The target is a phage protein from Staphylococcus, possibly a single domain of it.

Target sequence: MSNQDLFDELEKKSYKLEDIFTKEEIKKYKAEDQLRAGKTQYVETGKDTATLYLSSAYTKTIAALGAGAISVISALTGGLVGAGVGGFLGSIAASNIDTSKGIYIKLKTKKNAAGEYVLTGEKWGYQ

Starting nanobody, numbered sequentially along the chain: DVQLVESGGGLVQPGGSLRLSCAASESLSDNGAMAWYRQGPGEQRELVAVIRRLGPANYADSVKGRFTISRDNAKNMVYLLMSNLRPEDTAVYYCNRFIGGPWGQGTQVTVSS

Predicted starting complex, target first:
């Protein structure tokens, strides 16, 4: 889930990258993919808990799209991070976040009414 | 520093089955969830299935009921059992950590009559 993957998904969903990023930021994030893999990670921390680490490109996307960022992140995660986190992303966007920094989201597994495991947001912070 | 070796691809008829294997380094597989991705001709790489280290699997809607992801943590192996294959499943299949890992060469799956 590179910064380029994010850009491709945003464009697939008809977002304009220049509405979210400057040209210089786009160049920086593409270069970052070549030099520093692993800024965006998913790490399981327990039986029912995990941490999603997101690069600052994702922070800017959340700030621009609010809860609407969930459609992008859901597509990139195959639905594992889906509708149950959308409101949480909206609350992050409303928090006047510093978009120069990546973030983490602490996630908890929850079983929905259909018996499927889904992830819900518990807290967030800066990387 | 991270090694991924995908295998088990090939040419198969529609309705057929294949089992893909992934040998992943301990450092990659010990970080938790593992996944299979695929990339068709001219398409973006997409998530196919994810399996959490201690939890259940999740699947893309396009493969639910046909594909099964599994893992053997003692051997650092991840598998994808593909059944009832369709021409649209034709792609290079990649194994990786769920998010943030390096990419291997992949293994080609071709579904054609």

Every structure and every judgement of binding here comes from computation, not from experiment.

The first variant is N31K+R52M+I99V, and the modelled interface deteriorates sharply against the starting design, our initial reference. There, the nanobody's R52 in CDR2 lies against target E44 and hydrogen-bonds to target T109, while I99 in CDR3 rests on target M1, T40, Q41 and Y42. N31 in CDR1 only grazes the target. Methionine cannot donate arginine's hydrogen bond and valine offers less surface than isoleucine, but the variant cannot be placed reliably, so these explanations are inferences.

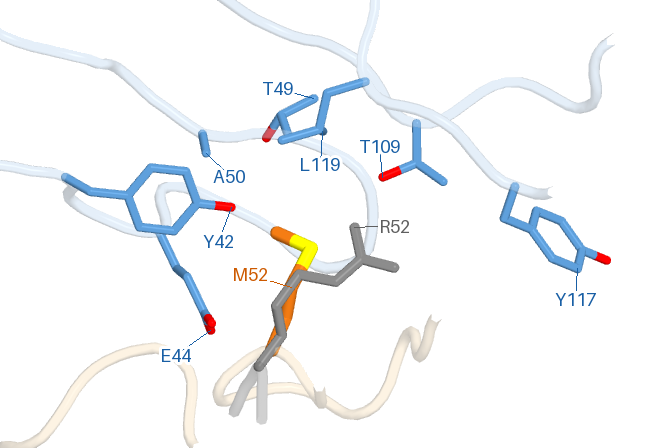
R52M near target Y42, E44 and T109, with the old side chain in gray, the new one in orange and target residues in blue. Dashes in these pictures mark polar contacts in a single prediction; some don't hold up in repeat predictions, and the text doesn't count them.

R52I+R97Y+G100Q is a far poorer predicted binder, with no dependable binding position. R97 and G100 in CDR3 have no lasting target contact, so suspicion falls on losing R52's polar tip, although a change in loop shape could also contribute.

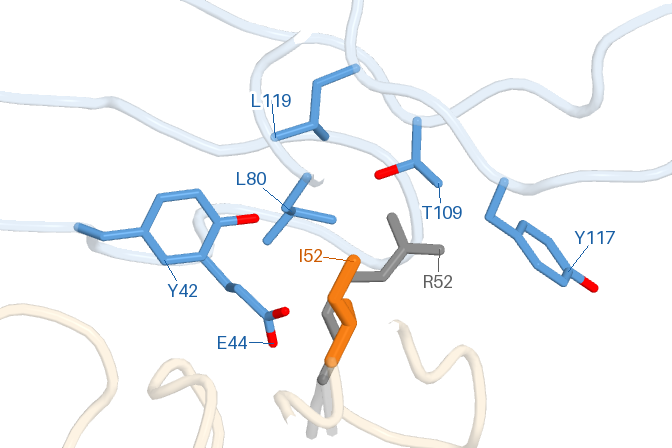
R52I beside target Y42, E44 and T109.

With G32S+G100P, the predicted effect is strongly negative. G32 in CDR1 merely brushes target E44 and G100 makes no regular contact, so lost contacts explain little. Glycine allows backbone angles that other residues resist, and either loop may need that freedom.

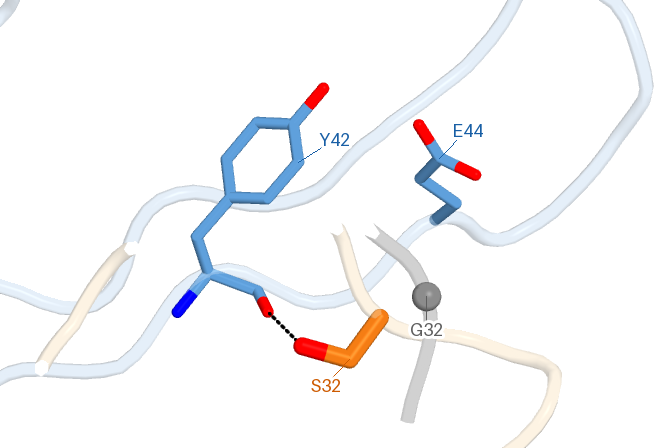
G32S with target Y42 and E44.

N31A+I99L leaves the modelled interface essentially unchanged, and the reference stays. Alanine gives up N31's faint contact with target V43 and E44. Leucine keeps target M1, Q41 and Y42 but lets go of T40, and the binder's R52 gains a hydrogen bond to target Y42. The site at 99 appears to accept either hydrophobic isomer.

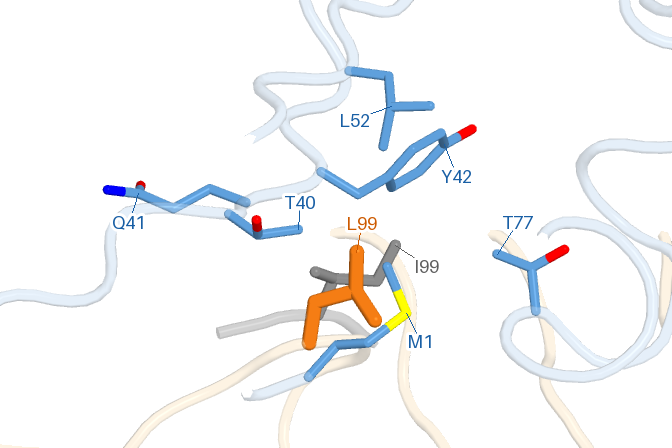
I99L among target M1, T40, Q41 and Y42.

N58Y+I99L is a poorer predicted binder, and its placement is uncertain. Since I99L was just tolerated, N58Y in CDR2 is the likelier cause. The asparagine sits against target L80, where an aromatic ring may be too bulky.

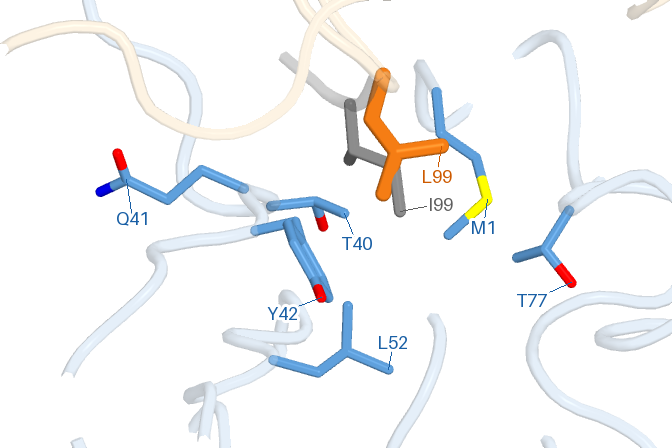
I99L, from the variant with N58Y, near target M1, Y42 and T77.

Under R53G+I99D, the modelled interface deteriorates badly and no clear arrangement emerges. R53 in CDR2 hydrogen-bonds to target E44 through its backbone, which glycine retains but might leave too mobile. Aspartate brings a charge against target M1 and Y42, where it would probably be costly to strip of water.

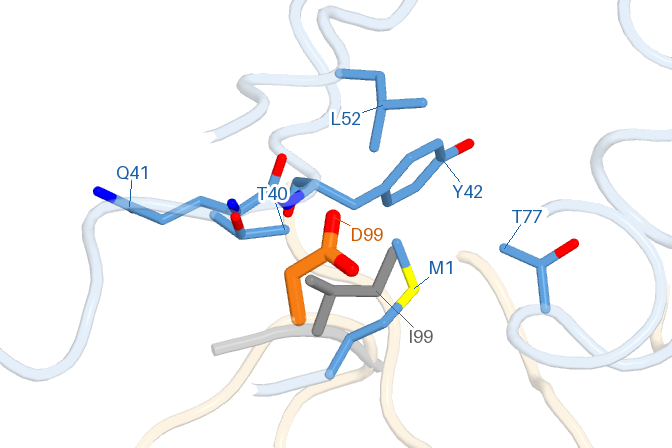
I99D laid onto the earlier design's pose, near target M1, T40 and Y42.

The predicted effect of A33M+N58G is also heavily negative. A33 in CDR1 fits against target Y42, and N58 against target L80. Methionine may overfill the first site while glycine empties the second, but without a trustworthy model of the complex the two cannot be separated.

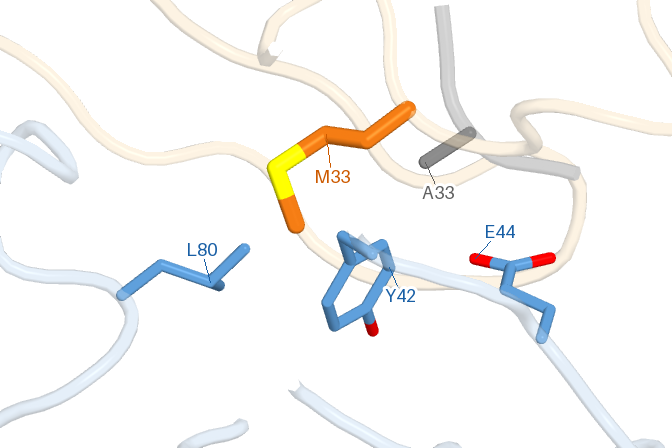
A33M beside target Y42, E44 and L80.

R53Q+P56A+I99Q gives a much poorer predicted binder that finds no settled position. Glutamine could still make the backbone bond at 53, and P56 in CDR2 has no persistent contact in this reference. A polar amide replacing I99 against target M1 and Y42 is a plausible culprit, though it is not isolated.

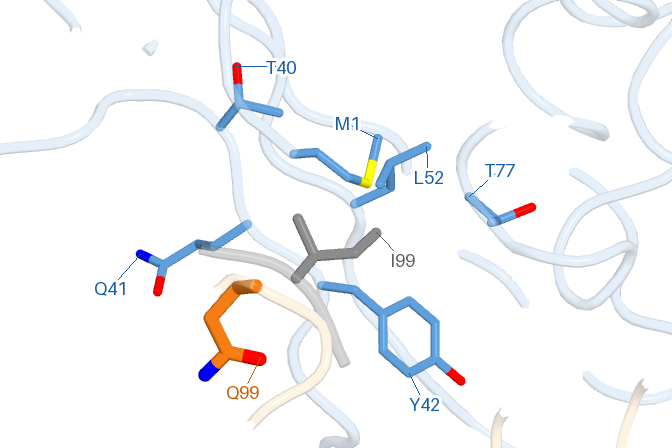
I99Q among target M1, T40, Q41 and Y42.

For G32W+I99R, the modelled interface deteriorates severely. The largest side chain replaces a glycine next to target E44, and a long, charged one replaces the isoleucine on target M1 and Y42. Either could account for the lack of a convincing complex.

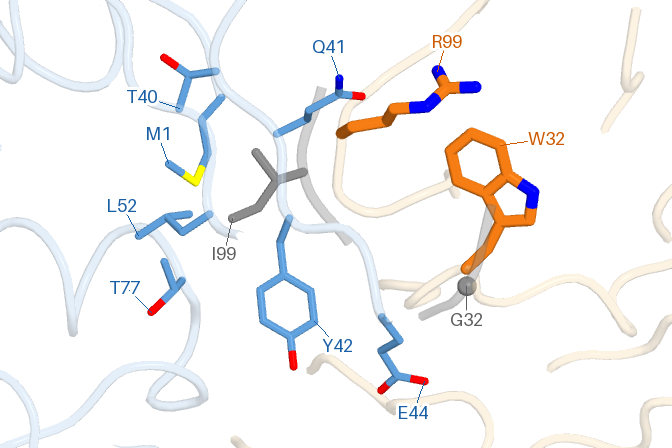
G32W and I99R near target M1, Y42 and E44.

N31S+V50I+R52G has a large negative predicted effect and leaves the binding position unresolved. V50 in CDR2 touches target L80, where isoleucine adds one carbon to accommodate. Glycine at 52 removes the whole side chain that reaches target E44 and T109, probably the more serious change.

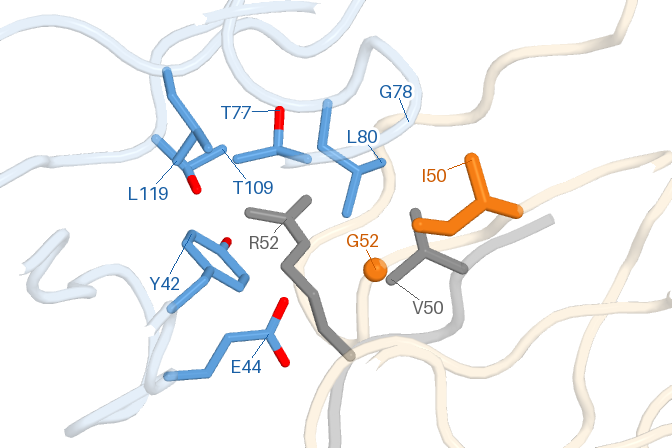
R52G and V50I with target E44, L80 and T109.

G32F+A33L is a far poorer predicted binder, again without a reliable placement. Both mutations add bulk where CDR1 approaches target E44 and Y42. Hydrophobic side chains help only where there is room, and there may be little here.

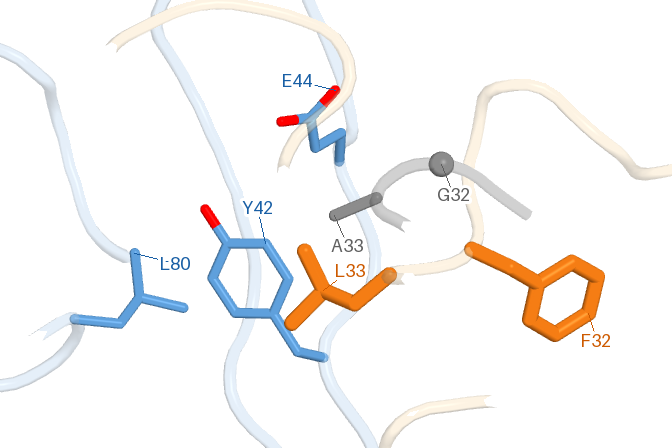
G32F and A33L facing target Y42, E44 and L80.

The predicted effect of N31H+R97K is about neutral, and neither mutation is kept. Histidine loses N31's marginal touch on the target, and lysine preserves the charge at 97 while engaging the target no more than arginine does. Position 31 seems to contribute little.

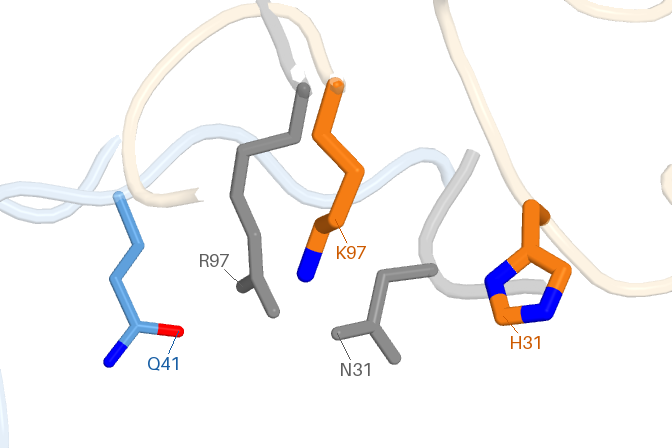
N31H and R97K, with target Q41.

With A33N+R53Y, the modelled interface deteriorates greatly and its geometry becomes uncertain. Asparagine puts a larger, polar group where alanine meets target Y42. Tyrosine replaces a positive charge with a rigid ring near target E44. Both are possible mismatches.

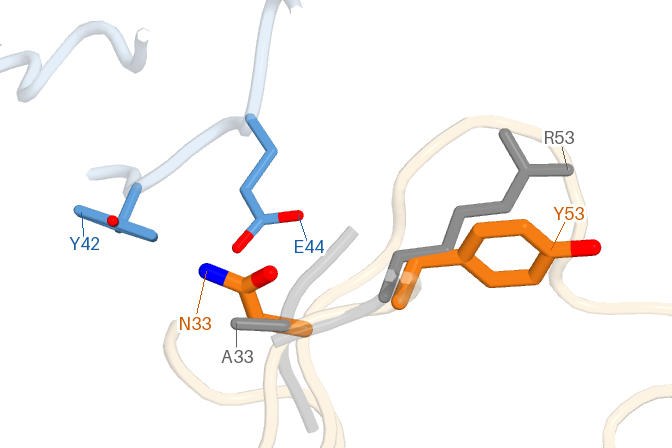
A33N and R53Y near target Y42 and E44.

R53S+L54W+G101E is a better predicted binder. Serine keeps the backbone hydrogen bond to target E44 and adds another, as suits a hydroxyl near a carboxylate. L54 in CDR2 had no stable contact, whereas tryptophan spreads over target K47, T109 and Y117 and hydrogen-bonds to the K47 backbone. In CDR3, glutamate just reaches target R36 where G101 made no steady contact, and the binder's R52 gains a hydrogen bond to target Y42. The CDR2 changes look the most useful, but none is tested alone. All three carry forward as the new reference.

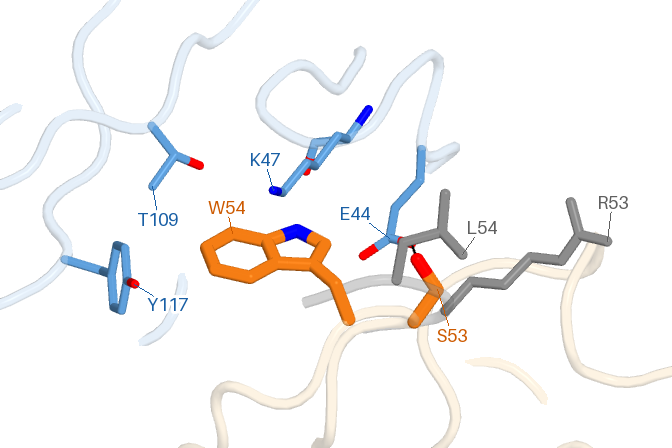
R53S and L54W with target E44, K47, T109 and Y117.

F98Y+I99L follows, and the modelled interface improves greatly. Tyrosine in CDR3 keeps phenylalanine's contacts with target Y42, T77 and L80, and adds a hydrogen bond to the T77 backbone, a natural role for its hydroxyl. Leucine stays on target M1 and Y42, trades T40 and Q41 for T77, and forms a main-chain hydrogen bond with M1.

The changes spread further. The binder's W54 reaches target D48, N58 bonds to the backbone of target Y117, and framework K64 forms a salt bridge with target E116. Meanwhile framework L47 leaves target T77, and R52 loses its hydrogen bond to target Y42 and a salt bridge with target E44. I99L brought no gain in earlier variants, which suggests that tyrosine or the combination is responsible. Both mutations enter the reference.

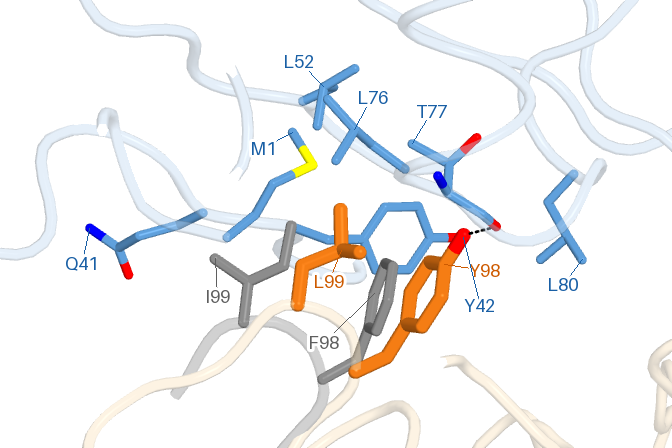
F98Y and I99L among target M1, Y42, T77 and L80.

P56A+Y98K has a strongly negative predicted effect, with no credible placement on the target. In this reference P56 leans on target Y117, and alanine is smaller and less rigid. Lysine replaces the ring that spans target Y42, T77 and L80 with a flexible, charged chain, probably the greater loss.

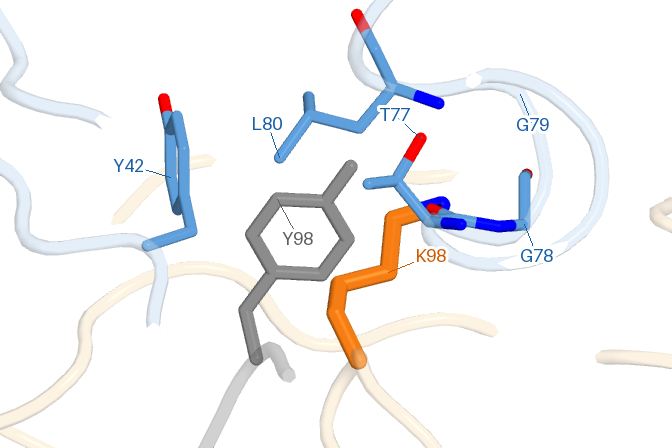
Y98K beside target Y42, T77 and L80.

P56I+L99I+E101S is a poorer predicted binder, so the reference stands. Position 56 still touches target Y117. Isoleucine at 99 returns to target T40 and Q41, losing T77 and the main-chain bond to M1. In the reference, E101 hydrogen-bonds to the backbone of target M1 and S2, despite the like charge of target D5 nearby, and serine gives up those bonds. New contacts from the binder's Q44, R52 and W54 to target D8, E44 and G46, respectively, do not compensate. A looser hold on the start of the target chain may explain the decline.

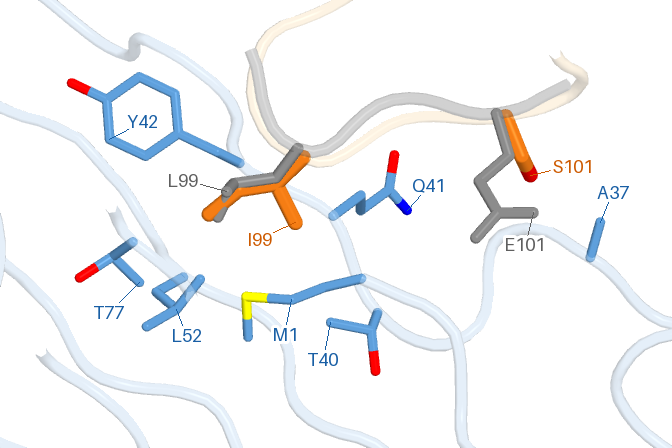
L99I and E101S near target M1, T40, Y42 and T77.

The best design overall is therefore R53S+L54W+F98Y+I99L+G101E, a far better predicted binder than the start, with a confidently modelled interface.

Final sequence: DVQLVESGGGLVQPGGSLRLSCAASESLSDNGAMAWYRQGPGEQRELVAVIRSWGPANYADSVKGRFTISRDNAKNMVYLLMSNLRPEDTAVYYCNRYLGEPWGQGTQVTVSS

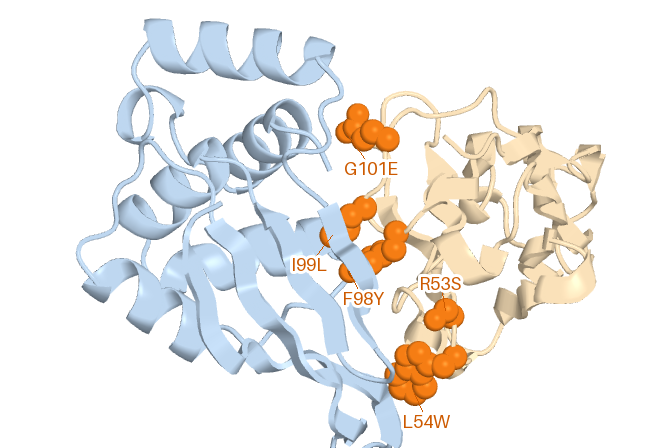
The final complex, with the target in pale blue, the binder in pale orange and the side chains that differ from the start as orange spheres.

For this target, the predictions favor a CDR3 that covers the largely nonpolar surface of target M1, Y42, T77 and L80 while hydrogen-bonding to its backbone. That means tyrosine at 98 and leucine at 99, with glutamate at 101 reaching target M1 and S2. In CDR2 they favor arginine at 52 for target T109, serine at 53 for target E44, and tryptophan at 54 against target K47 and D48. P56, V50 and N58 meet target Y117 and L80, and framework K64 pairs with target E116. Position 31 appears tolerant.

The predictions argue against enlarging G32 or A33, replacing R52 with a nonpolar residue or glycine, replacing N58 with tyrosine or glycine, and putting charge at 98 or polar and charged side chains at 99. Because every variant combines mutations, each of these preferences remains an inference about its position.